# Designing a minibinder for a Microbacterium TfoX domain

A phenylalanine stands out on a helix near the end of the target chain, with leucines and charged side chains for neighbours. That target is a TfoX N-terminal domain-containing protein from Microbacterium, and the binder is a helical miniprotein of 81 residues.

Target sequence: MNERRAELADRIRAMLSGERVEQKRMFGSLAFMVDERLLVAAWGDGDLLVRVDPERSPELQLLPGARQAEMGAARRSMGPSWLSVDADAIADDDRLLFWIDVAREHHASR

Starting binder: SLREALKAFEKIEKIFARGKPLDKETKNEFKKLLENIPDAYNRYILQFFFGRFRRLAAKGKREQAEQILAAMRRILEKELQ

Computed backbone of the complex, before any changes:
Amino acid sequence: MNERRAELADRIRAMLSGERVEQKRMFGSLAFMVDERLLVAAWGDGDLLVRVDPERSPELQLLPGARQAEMGAARRSMGPSWLSVDADAIADDDRLLFWIDVAREHHASR
Amino acid sequence: SLREALKAFEKIEKIFARGKPLDKETKNEFKKLLENIPDAYNRYILQFFFGRFRRLAAKGKREQAEQILAAMRRILEKELQ
Repeated sequence: MNERRAELADRIRAMLSGERVEQKRMFGSLAFMVDERLLVAAWGDGDLLVRVDPERSPELQLLPGARQAEMGAARRSMGPSWLSVDADAIADDDRLLFWIDVAREHHASR
Repeated sequence: SLREALKAFEKIEKIFARGKPLDKETKNEFKKLLENIPDAYNRYILQFFFGRFRRLAAKGKREQAEQILAAMRRILEKELQ
């Protein structure tokens, strides 16, 4: 298990405590599911995978450390709803909280 | 200045503490706050948190709104260092 990924997962878990969240391990990531939809995941070397409003994705990608999430060896884009946020951009808990809340707002809007 | 941003934020905290609906005065103080934040990343985060704060307060979810204010205060205090 990647230690940085495990540490990020612990931080996410703490911020989501008291919520109905299911954790699932998938292909080297730890996903946090709400109503069977992915909210966020800890993946890579401690990067955050975030599900966002596709209409807000271009502006969110302007933030430092945020980029379109890519999957597999071919590095295929996962589409505008999926951003990866670098570990150093979320080292501060308030920055991690921001991205989790971005995901929460999208989840609530469906 | 960052001290002016903090003064504006503290007025927002006082308005919220009185239990009155958040209105034009709160928005005006937030505009003053934002004009005094040089970091673009922090400006975006503060704008996002202020929106959440207002929605939670409007729904009467005071504890959650207070948690958002606390996060905003921590961001502002780090900017002052």

All structures and outcomes here are computed predictions, with no experiment behind them. Each candidate makes one or more swaps in the current lead, the best binder so far, and is compared with it.

## The binder's helices

What does Tyr41Val + Arg74Lys, on helices 3 and 4, do to the starting binder? The pair is predicted to be deleterious. Neither design can be placed reliably on the target, so contacts cannot explain the difference.

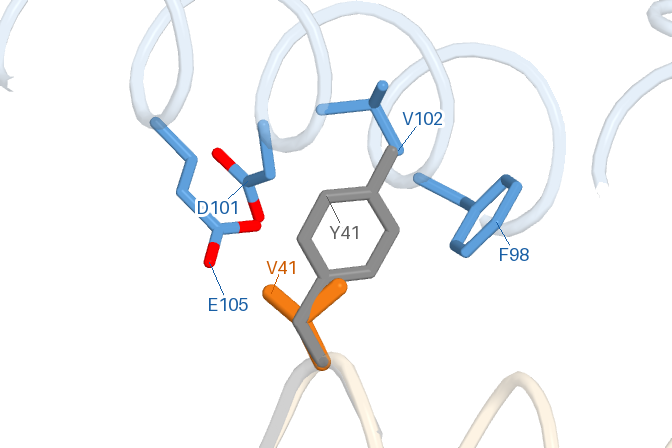
Tyr41Val near target Phe98, Asp101, Val102 and Glu105, with the old binder laid onto the new pose (old side chain gray, new one orange, target residues blue). The close-ups each come from a single predicted structure, whose polar contacts are dashed; only those that persist from model to model count as bonds in the text.

How does Arg55His + Ala71Tyr, on the same helices, fare? By the model, this candidate is less likely to bind. It gives up a dependable positive charge and adds bulk, but with its placement uncertain, neither swap can be singled out.

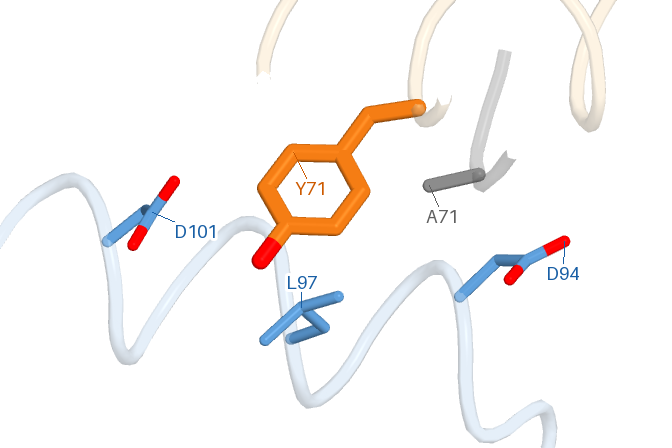
Ala71Tyr with target Asp94, Leu97 and Asp101.

What follows from Phe49Lys on helix 3? It is predicted to diminish binding. Trading an aromatic ring for a charge may spoil a hydrophobic surface, though there is no trustworthy complex to confirm this.

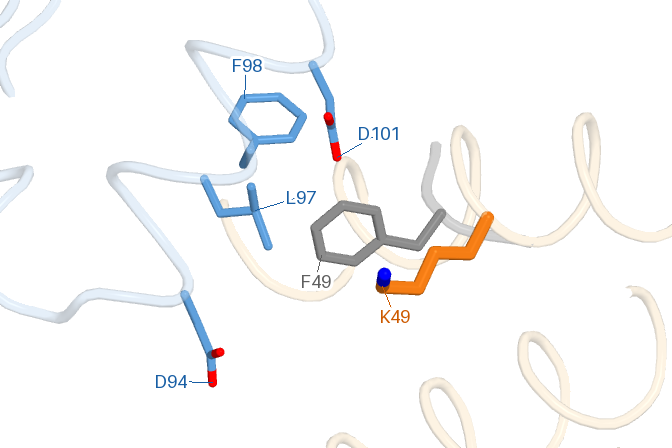
Phe49Lys with target Asp94, Leu97, Phe98 and Asp101.

What is the effect of Lys27Arg on helix 2? The swap is predicted to be neutral. It keeps the positive charge and leaves the docking unresolved, and the starting binder remains the current lead.

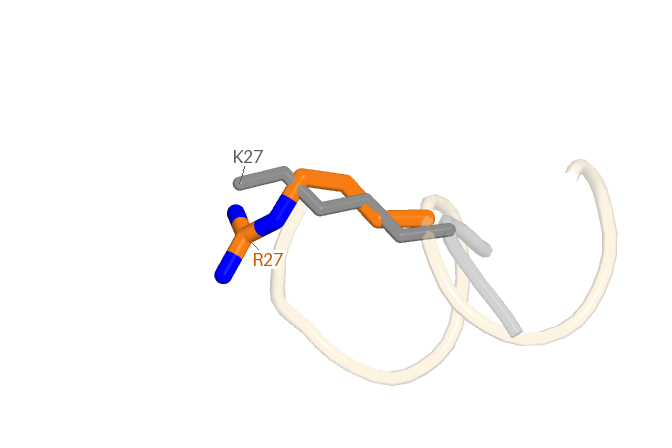
Lys27Arg, with no target residue near enough to draw.

How does Tyr44Arg + Ile45Phe, at adjacent positions on helix 3, compare? The combination is predicted to be deleterious. An aromatic residue becomes charged and its neighbour grows, but the binder still has no settled position from which to read a cause.

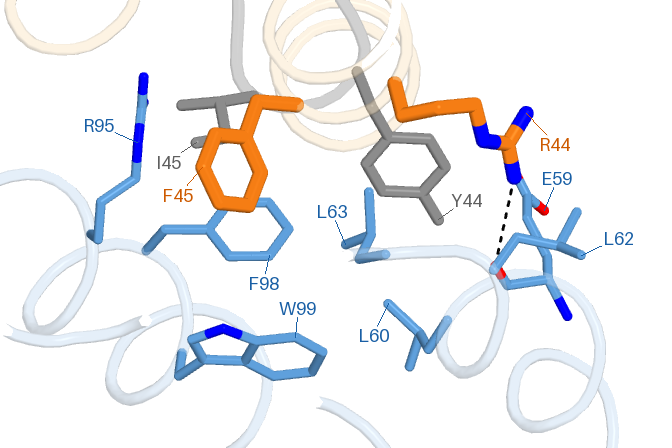
Tyr44Arg + Ile45Phe with target Glu59, Leu60, Leu62, Leu63, Arg95, Phe98 and Trp99.

## Around the target's Asp92 to Phe98 stretch

What happens with Lys78Arg on helix 4? It is predicted to boost binding greatly, and this candidate becomes the current lead. The previously unplaced binder now docks in a defined way, with its Arg78 resting against target Asp92 and forming salt bridges to Asp92 and Asp94, despite the like charge of target Arg95 nearby. Lysine is positive too, so the gain probably comes from arginine's broad guanidinium group, which is well shaped to span neighbouring carboxylates.

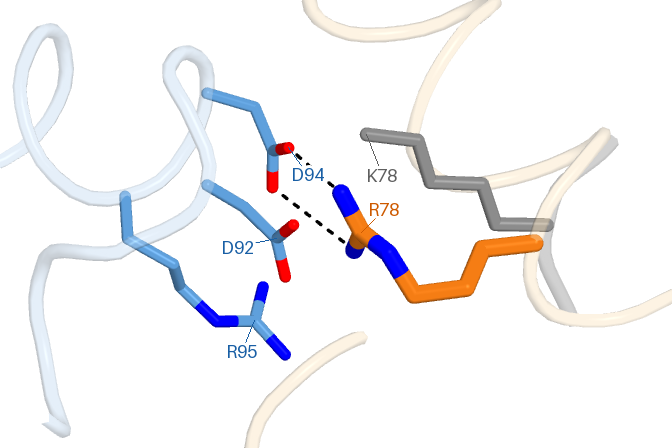
Lys78Arg with target Asp92, Asp94 and Arg95.

What does Asn42Asp on helix 3 bring? The model makes this candidate far less likely to bind. Binder Asn42 hydrogen-bonds to target Arg95, whereas the aspartate version has no reliable placement. An acid might seem a natural partner for arginine, but target Arg95 directly follows a run of aspartates, which may repel the added negative charge.

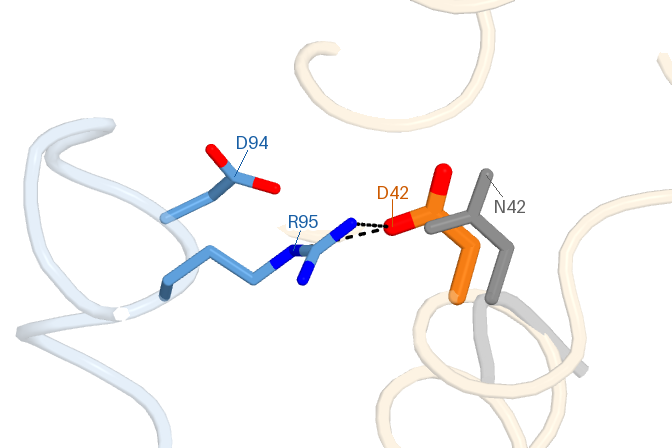
Asn42Asp with target Asp94 and Arg95.

How does Arg74Lys fare by itself? It is predicted to diminish binding. Either side chain on helix 4 only grazes target Asp93 and Asp94, so the contacts do not explain the preference for arginine.

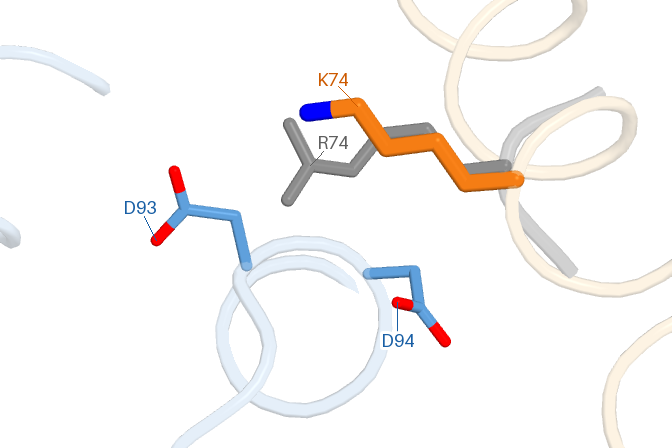
Arg74Lys with target Asp93 and Asp94.

What comes of Ala71Lys + Arg78Tyr, both on helix 4? Together they are predicted to be strongly deleterious. In the current lead, Ala71 sits against target Asp94 and Arg78 pairs with target Asp92 and Asp94; after the swaps, the docking is uncertain. Tyrosine cannot make those salt bridges and lysine may crowd the alanine's spot, but their shares of the loss cannot be separated.

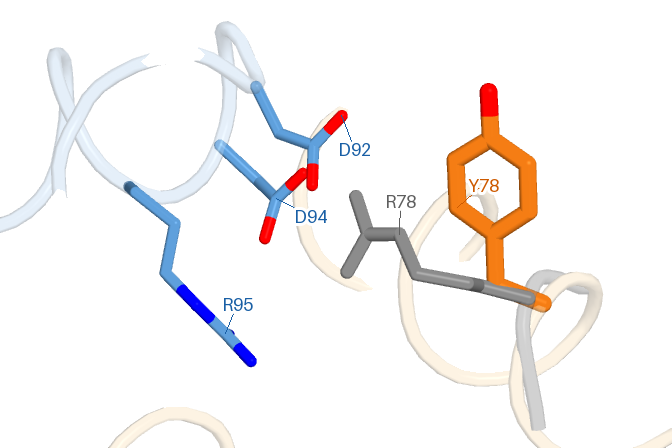
Arg78Tyr with target Asp92, Asp94 and Arg95, the variant laid onto the earlier design's pose.

Where does Phe49Leu leave the binder? It is much less likely to bind, by the model. Binder Phe49 lies against target Leu97 and Phe98, and with leucine no convincing complex forms. Since lysine also does poorly here, the patch seems to need the size or flat face of the ring, beyond hydrophobicity alone.

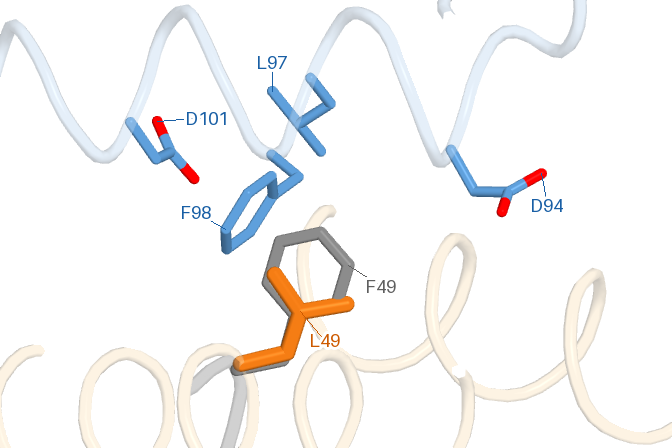
Phe49Leu with target Asp94, Leu97, Phe98 and Asp101, the variant laid onto the earlier design's pose.

What does Ala71Leu do? A large drop in binding is predicted. The alanine's methyl group fits against target Asp94, while the leucine version loses its defined position. There is probably little room where the helices meet, a reading consistent with the candidates carrying tyrosine or lysine here, although those include other swaps.

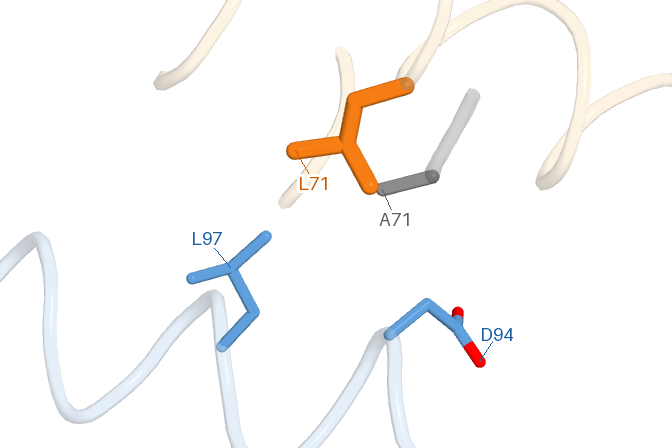
Ala71Leu with target Asp94 and Leu97.

## The target's Pro64 loop and the helix beside it

How does Tyr41Phe on helix 3 compare with the current lead? It is predicted to be deleterious. Binder Tyr41 touches target Leu63, Pro64 and Arg95. Without the hydroxyl, the ring keeps its contacts with that loop but no longer meets Arg95, which need not be the cause of the decline.

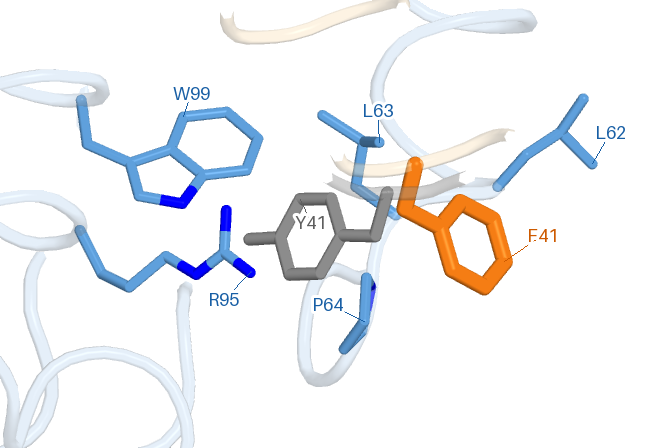
Tyr41Phe with target Leu62, Leu63, Pro64, Arg95 and Trp99.

What about Tyr41Val alone? This swap is predicted to be beneficial and joins Arg78 in the current lead. Of the tyrosine's target partners, valine retains only Pro64. It gives up more than phenylalanine does yet fares better, so lost contacts explain neither result; a compact side chain may simply settle more easily beside the loop. The earlier candidate with valine also carries Arg74Lys and lacks Arg78, showing how a useful swap can be hidden by its context.

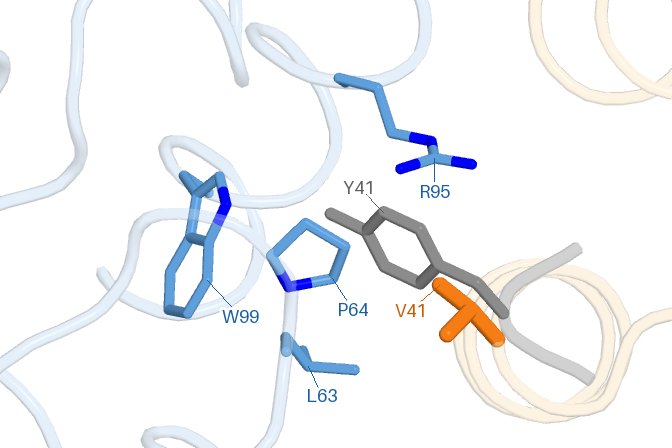
Tyr41Val with target Leu63, Pro64, Arg95 and Trp99.

What results from Ile45Glu + Ala71Lys, on helices 3 and 4? The pair is predicted to diminish binding sharply. Binder Ile45 nestles against target Arg95 and Phe98, and binder Ala71 against target Asp94, but the new candidate cannot be docked with confidence. A carboxylate against an aromatic ring could be costly, as could crowding at position 71, and neither effect is isolated.

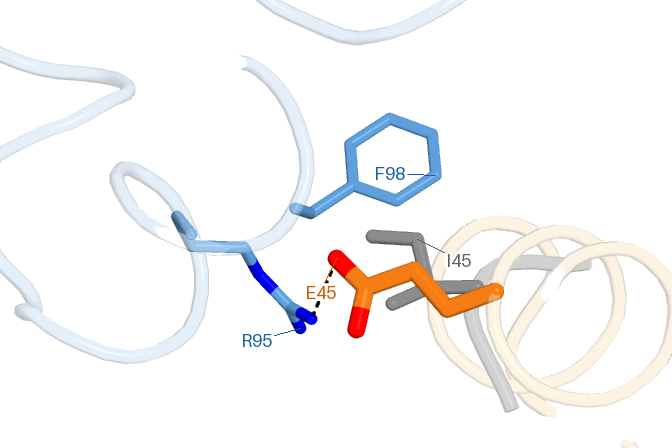
Ile45Glu with target Arg95 and Phe98.

## From the target's Ser17 loop to Leu97

How does Leu56Val + Glu63Gln, on helices 3 and 4, turn out? By the model it is more likely to bind, and both swaps enter the current lead. Binder position 56 makes no lasting target contact before or after. Neither does binder Glu63, but Gln63 hydrogen-bonds to the backbone of target Ser17.

Nearby, binder Gln64 gains a hydrogen bond to target Glu19 and contact with target Arg104, while binder Gln67 gains a hydrogen bond to the backbone of target Met15. An amide can donate hydrogen bonds and may approach this acidic loop more readily than a carboxylate, but the credit belongs to the swaps as a pair.

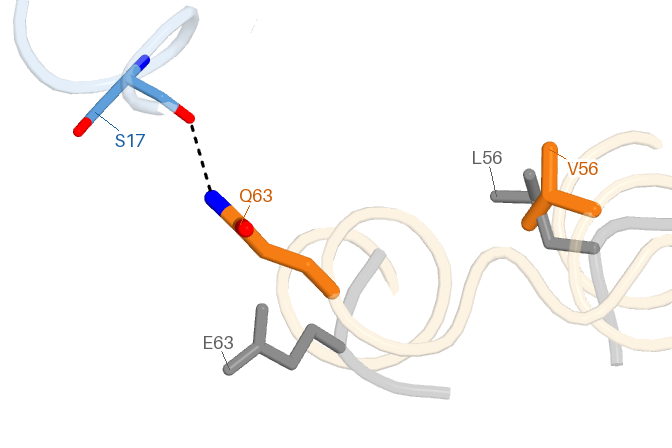
Leu56Val + Glu63Gln with target Ser17.

What is the effect of Ile68Val on helix 4? It is predicted to be neutral, and the current lead is kept. Both side chains merely brush target Leu97 and Asp101. Binder Gln63 loses its bond to target Ser17 and binder Gln64 its contact with target Arg104, suggesting that neither interaction is essential.

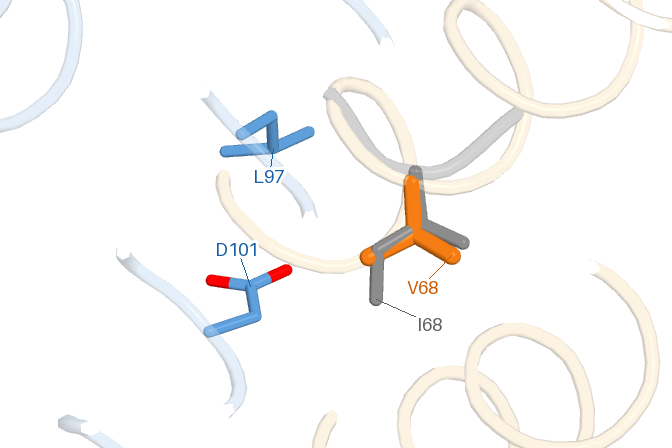
Ile68Val with target Leu97 and Asp101.

## The whole interface

The best design carries Tyr41Val + Leu56Val + Glu63Gln + Lys78Arg. It is predicted to be far more likely to bind than the starting binder, and its interface is modelled with confidence.

Final binder: SLREALKAFEKIEKIFARGKPLDKETKNEFKKLLENIPDAVNRYILQFFFGRFRRVAAKGKRQQAEQILAAMRRILERELQ

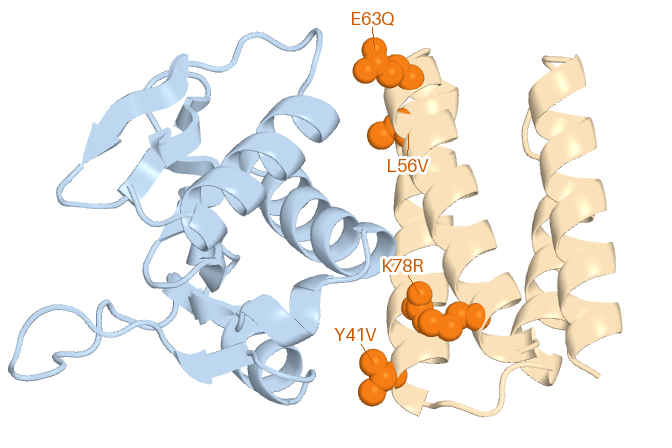
The final complex, with the target pale blue, the binder pale orange and side chains that differ from the start as orange spheres.

The predictions favor a hydrophobic centre around target Leu97 and Phe98, covered by the binder's aromatic Phe49 together with Tyr44, Ile45 and Phe48. Positive charges flank it. Binder Arg78, the clearest single gain, engages target Asp92 and Asp94, and arginine is also preferred to lysine at 74. On the other side, binder Arg52 forms salt bridges with target Asp101 and Glu105, and binder Arg55 with Glu105, though no single swap tests either.

The predictions also favor a small alanine at binder position 71, a neutral asparagine at 42 facing target Arg95, and a compact valine at 41 beside target Pro64. More tentatively, glutamines suit the edge near the target's Ser17 loop. They argue against bulk at 71, negative charge at 42 and possibly 45, and giving up the ring at 49 or the arginine at 78.